# Antibody variants against FlgN

The target is the FlgN protein from Candidatus Kryptonia: MKKFNSNTQLVQLIFDKLKEILELTLLIREMIVKEELETLPDHLSRREQKIEELSEFLNEFKKVKDKTMDPQRIRLEINAILDEVLKIDAENADNIREKMKRISEELNRLIERRKILNYLR

The starting antibody Fv, with VH and VL each numbered sequentially: VH: QVQLVQSGAEVKKPGASVKVSCKASGYTFDGYLMHWVRQAPGQGLEWMGYIRPADGYTKYHQNFKDRVTMTRDTSISTAYMELSRLRSDDTAVYYCAREDYSDKRDNKLEYWGQGTTVTVSS VL: DIVMSQSPSSLSASVGDRVTITCKSSQSVTLSWDGKNQLAWYQQKPGKSPKLLIYWASNRASGVPDRFSGSGSGTDFTLTISSLQPEDFATYYCQQTLGSYTFGQGTKLEIK

Predicted complex (target, then binder):
Amino acid sequence: MKKFNSNTQLVQLIFDKLKEILELTLLIREMIVKEELETLPDHLSRREQKIEELSEFLNEFKKVKDKTMDPQRIRLEINAILDEVLKIDAENADNIREKMKRISEELNRLIERRKILNYLR
Amino acid sequence: QVQLVQSGAEVKKPGASVKVSCKASGYTFDGYLMHWVRQAPGQGLEWMGYIRPADGYTKYHQNFKDRVTMTRDTSISTAYMELSRLRSDDTAVYYCAREDYSDKRDNKLEYWGQGTTVTVSS
Amino acid sequence: DIVMSQSPSSLSASVGDRVTITCKSSQSVTLSWDGKNQLAWYQQKPGKSPKLLIYWASNRASGVPDRFSGSGSGTDFTLTISSLQPEDFATYYCQQTLGSYTFGQGTKLEIK
């Protein structure tokens, strides 16, 4: 666990990590929309690692309240960015579910065509 | 096209509960936040909270969090707002409003239901 | 909560007038990491649902006429109607969207 020289450094690390998570969440959305799904699990795993790092920074933030000039304001801005990530991720989950449904329907059609071809043999 | 249709007017006695529904159509219900906003007669707009339909997560304004429950049924694309222990000052028009999504954090309420009048009188 | 205060509470004006409505927040509604103003403006006519006019303090929503413009940053914001039309007589609300989504108390714009 890294020691921080000041609360300003910790707050900067929190916002830098939030930015990385948001950018990766937007990339994941783009990959889903374009159906570029081959590397999607790797990107999700990378985002999970960043979320774990953020959680560690937030736990350290709770411990150092006295040095922070306006901790309520900082929490408000953190929550605003997290709310945006969660909105995009809800869209991502919905888009994935929709695409999985289409894949399942196409698979069922392929199975039915194979049955017809076997019957005609 | 996006449409939000709310349940009809309600008359309640103090101490009762009311549950207002908001049926959504013309978009993917799970992908957008649903907000609830009320307006007492002759007064301004008052934000009550929102629900995220995908997982049911809710955020309530402090003034309502002890008495409000927001839920949804994704199978019929419907959001609900229930307010308990009604008082006469809960008399208002209750609106649902969908947060319109964009690629950016704009948090705008572009689509609104028609409103549901709730009257609380003894 | 971030308190939103509108000024004036009511206003009388004539068709063709230029009007301004102000909104002041109890703390900055500018998100410091990206500089975006978390502020929206709504129009509401009697018996109708609110209608979104402006988001991010200055961006017009789809279908909103060019005579509506918004400006400001931090704690001080304005809505301007450059040439008032008969259909513009309504109540106007600002809303902060940084947290708790609070509205201003409203500004009623009436025909003179």

All structures and effects described here are computed predictions, not measurements.

1. The first mutant combines VH D106→Y with VL W33→L, and predicted affinity rises. The aspartate has no stable partner, whereas the tyrosine lies against target E84, K87 and I88 and hydrogen-bonds to E91 and, through its backbone, E84. The smaller VL leucine keeps target K19 and I81 but gives up L22. An aromatic ring covering more of the helix is the likelier source of the gain, though neither mutation is tested alone. Both enter the parent sequence, the best design so far.

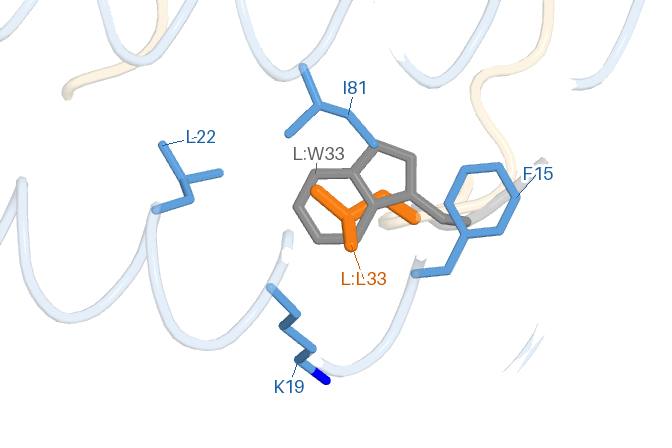
VL W33→L beside target F15, K19, L22 and I81, with the old side chain gray, the new one orange and target residues blue. The close-ups each come from a single predicted structure, whose polar contacts are dashed; the discussion ignores those that don't recur across predictions.

2. With VH K104→N and VL L31→D, predicted affinity falls sharply. In the parent sequence, the lysine rests on target L26 and the leucine on E77 and I81. The mutant cannot be placed reliably, so its contacts are unknown, but an aspartate would plausibly be repelled by target E77.

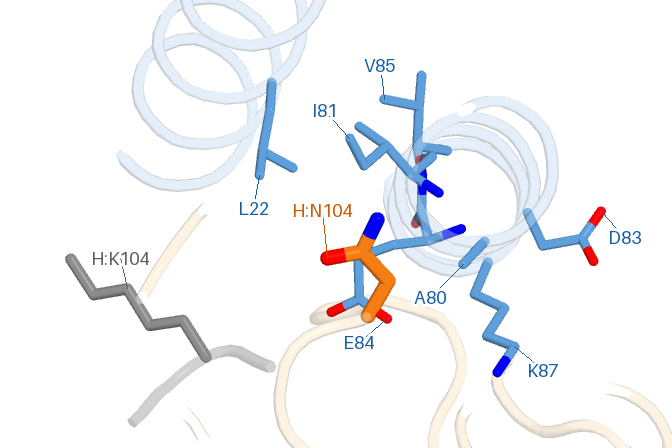
VH K104→N, overlaid on the parent's pose, with target residues including L22, E84 and K87.

3. Pairing VH L33→V with VH K104→Y is predicted to destabilize the complex greatly. The original residues touch target K87 and L26, respectively. No trustworthy arrangement emerges for the mutant, leaving it unclear whether the shorter valine, the bulkier tyrosine or both are responsible.

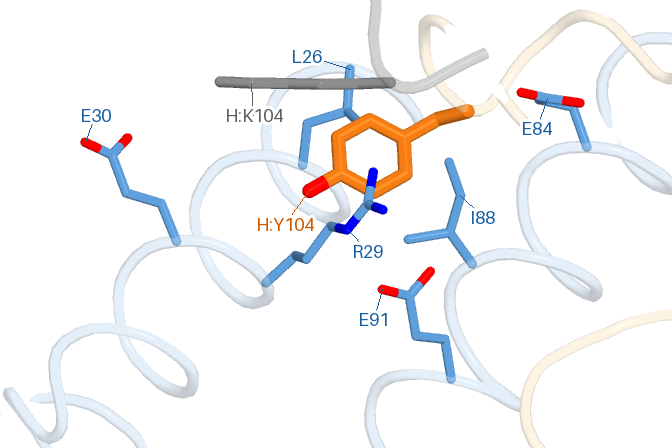
VH K104→Y, superimposed on the parent's pose, near target L26, R29 and E30.

4. VH R105→E and VL S32→Y together lower predicted affinity steeply. The arginine forms a salt bridge with target E84, and the serine hydrogen-bonds to E77. How the mutant would sit is uncertain, but reversing the charge opposite E84 probably turns attraction into repulsion.

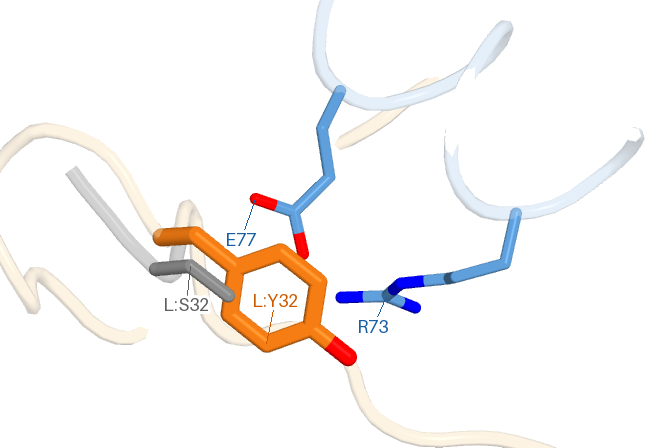
VL S32→Y, laid onto the parent's pose, with target R73 and E77.

5. On its own, VH R52→S causes a large fall in predicted affinity. This CDR-H2 arginine leans on target A90, which serine may be too short to reach. The mutant has no dependable modelled position, however, and that contact hardly explains so large a loss.

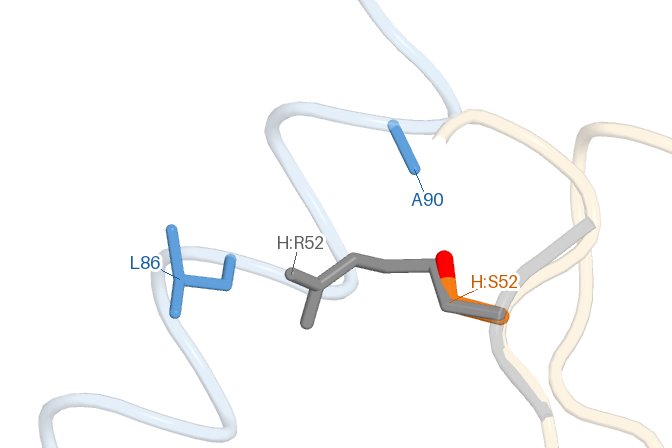
VH R52→S, overlaid on the parent's pose, beside target L86 and A90.

6. VL L98→M is predicted to destabilize the complex. Methionine retains this CDR-L3 leucine's contact with target L76 and also reaches E77, so the contacts do not account for the decline. Perhaps the branched, less flexible leucine fits at a lower cost.

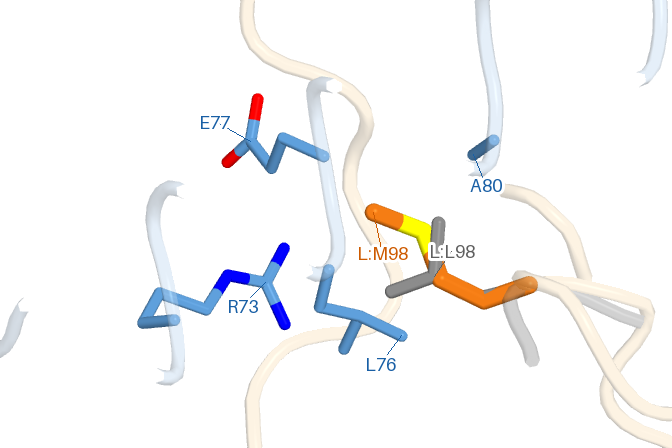
VL L98→M among target R73, L76, E77 and A80.

7. Combining VH D30→N with VH Y106→M leaves predicted affinity about level. Asparagine gives up a salt bridge to target R97 but replaces a like-charge encounter with D94 with a hydrogen bond. Methionine keeps only target K87 of the tyrosine's partners. A gain and a loss may be cancelling, and the parent sequence stays as it is.

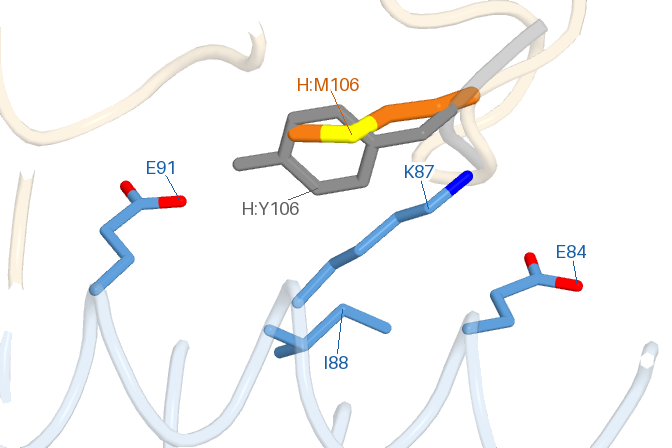
VH Y106→M facing target E84, K87, I88 and E91.

8. After VH R105→S, predicted affinity falls. The arginine lies along target E84 and pairs with its charge, while serine makes no lasting contact. This single mutation suggests that a long, positive side chain matters at this point in CDR-H3.

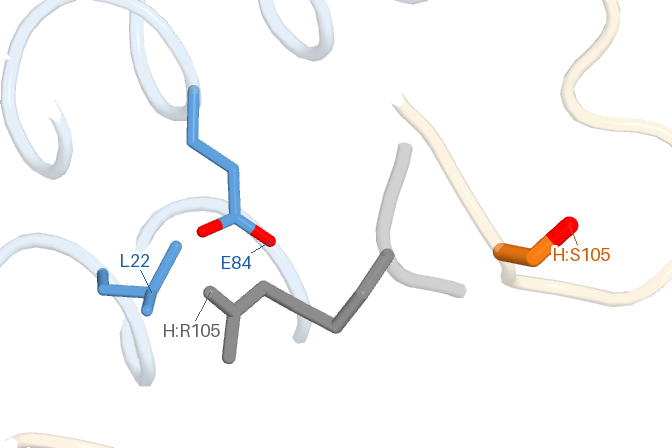
VH R105→S with target L22 and E84.

9. The mutant carrying VH G31→K and VH K104→M has much lower predicted affinity. The new lysine hydrogen-bonds to target N95, and methionine adds L22 to the existing L26 contact. Elsewhere, VH Y101 loses its hydrogen bond to target R29, and VH Y106 its backbone bond to E84. The local gains may come at the price of shifting CDR-H3.

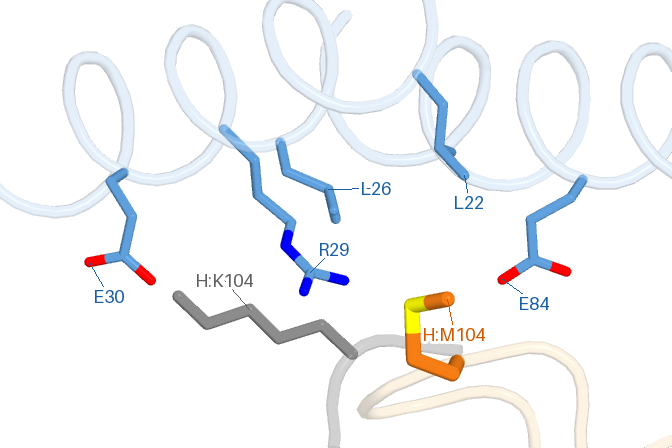
VH K104→M near target L22, L26, R29, E30 and E84.

10. VH D30→T with VL T97→R is predicted to stabilize the complex. Threonine hydrogen-bonds to target D94, removing the neighboring negative charge at the expense of the salt bridge to target R97. VL position 97, previously without a regular partner, now puts a positive charge near target K87, which is no obvious help. Relief of repulsion at D94 is a plausible explanation, but the mutations' effects cannot be separated. Both join the parent sequence.

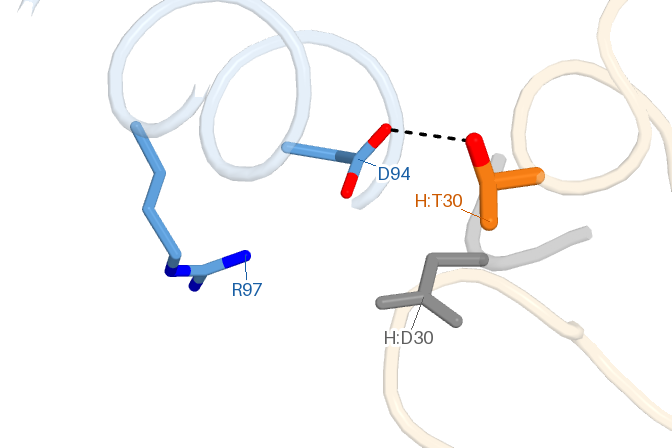
VH D30→T beside target D94 and R97.

11. VL L31→R sends predicted affinity far down. Arginine gains a salt bridge with target E84 but abandons the leucine's packing against E77 and I81, and VH Y106 loses its hold on E84. The new charge pair seems a poor trade for nonpolar packing, especially when it competes for an occupied partner.

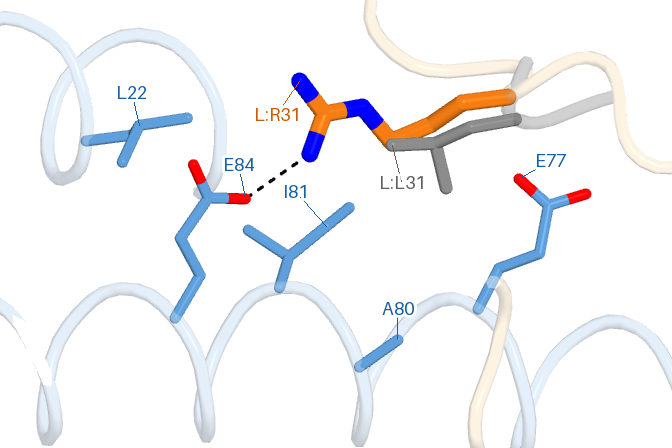
VL L31→R with target residues including E77, I81 and E84.

12. Together, VH K108→Y and VL S32→Y are predicted to destabilize the complex severely. Neither residue at VH 108 engages the target consistently. The VL tyrosine reaches target Q12 and F15 and keeps the backbone bond to E77, but loses serine's side-chain bond to it. Both mutants containing this tyrosine fare badly, hinting that serine suits the site, although each carries another mutation.

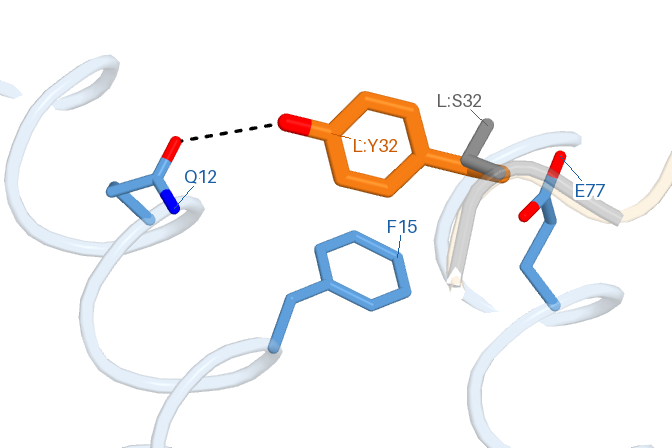
VL S32→Y near target Q12, F15 and E77.

13. Changing CDR-L3 through VL G99→P and VL Y101→V greatly reduces predicted affinity. Proline presses against target L76 and A80, where glycine only grazes L76, but valine cannot supply the tyrosine's hydrogen bond to K87. The salt bridge from VH K59 to target D83 also disappears, though VH Y50 now bonds to D83. The lost polar contacts or a stiffened loop could outweigh the added packing.

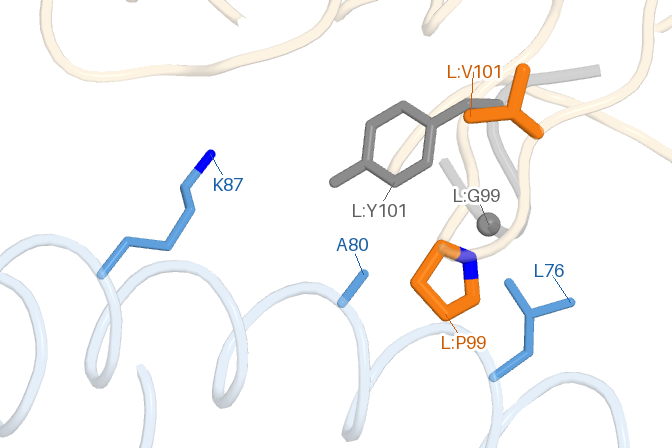
VL G99→P and VL Y101→V with target L76, A80 and K87.

14. VH G31→Y makes little difference to predicted affinity. Glycine just brushes target E91, while tyrosine covers E91 and N95 and hydrogen-bonds to the latter. These extra contacts bring no evident benefit, and the mutation is not kept.

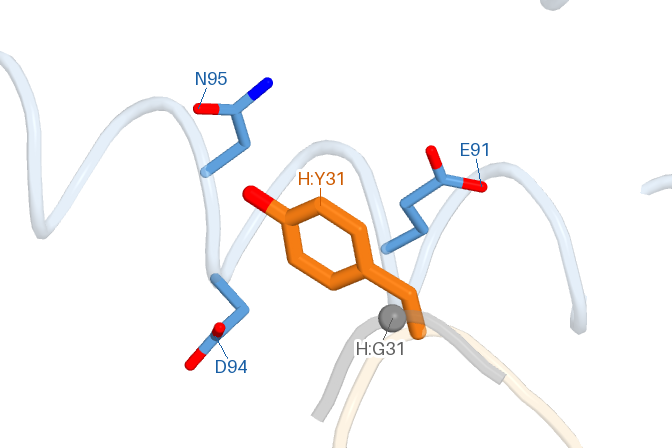
VH G31→Y alongside target E91, D94 and N95.

15. With VH L33→N, predicted affinity rises. Leucine sits against target K87, whereas asparagine scarcely reaches it, and VH R52 gains contact with target L86. A polar residue may suit these charged surroundings or let its neighbors settle closer, though the contacts give no firm explanation. The mutation passes into the parent sequence.

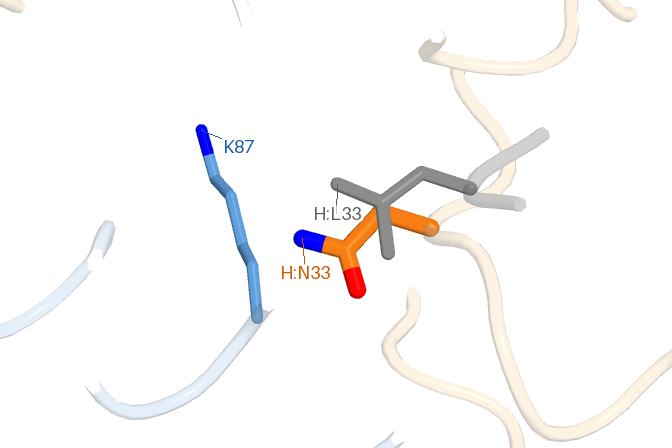
VH L33→N next to target K87.

16. VH G31→N plus VL L33→R is predicted to destabilize the complex strongly. Asparagine firms up glycine's faint contact with target E91, while arginine leaves the leucine's site on K19 and I81 for F15. A positive charge is probably unwelcome beside target K19, though the VH mutation may contribute too.

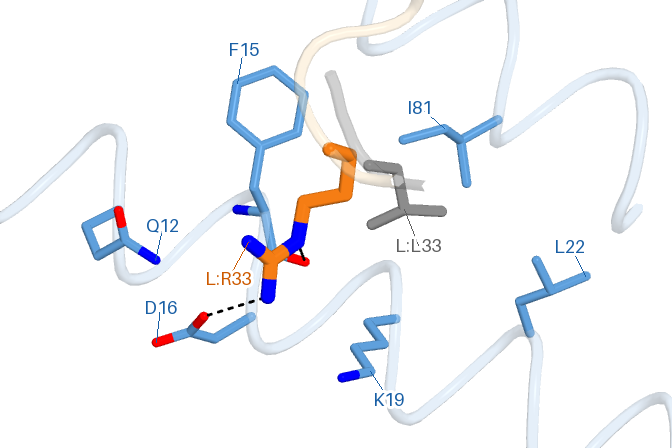
VL L33→R among target residues including F15, K19 and I81.

The best design overall is mutant 15, whose predicted affinity is far above that of the start. It carries VH D30→T, L33→N and D106→Y, together with VL W33→L and T97→R.

Its sequence is: VH: QVQLVQSGAEVKKPGASVKVSCKASGYTFTGYNMHWVRQAPGQGLEWMGYIRPADGYTKYHQNFKDRVTMTRDTSISTAYMELSRLRSDDTAVYYCAREDYSDKRYNKLEYWGQGTTVTVSS VL: DIVMSQSPSSLSASVGDRVTITCKSSQSVTLSLDGKNQLAWYQQKPGKSPKLLIYWASNRASGVPDRFSGSGSGTDFTLTISSLQPEDFATYYCQQRLGSYTFGQGTKLEIK

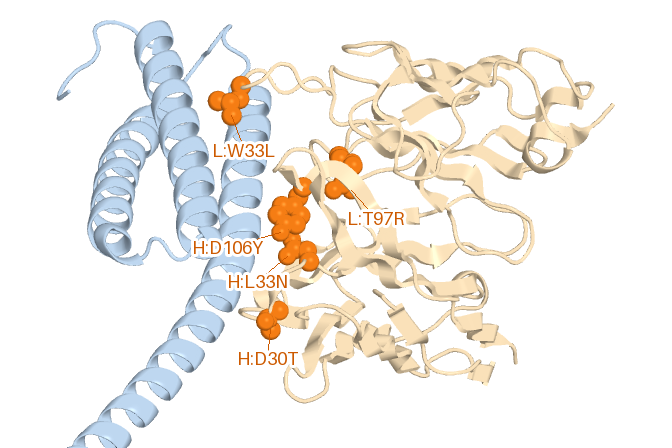
The final complex, with FlgN pale blue, the antibody pale orange and side chains that differ from the start as orange spheres.

Against FlgN, the predictions favor a binder that follows the helical face from target R73 to D94. In CDR-H3, that means complementary charges, with VH R105 opposite target E84 and VH E99 opposite K87, and probably an aromatic residue at VH 106 that can both pack and hydrogen-bond. In CDR-H2, the long VH R52 covers target L86 and A90, and VH K59 pairs with D83. The best design has small, neutral polar residues at VH 30 and 33, with the clearer evidence at 33.

On VL, the predictions favor leucines at 31 and 33 against target I81 and at 98 against L76. They also favor keeping the hydrogen bonds from VL S32 to target E77 and from VL Y101 to K87, although these positions are changed only in double mutants. They argue against shortening VH R52 or R105, placing charges at VL 31 or 33 and, less certainly, replacing VH K104. New contacts tend not to improve predicted affinity when they displace established ones.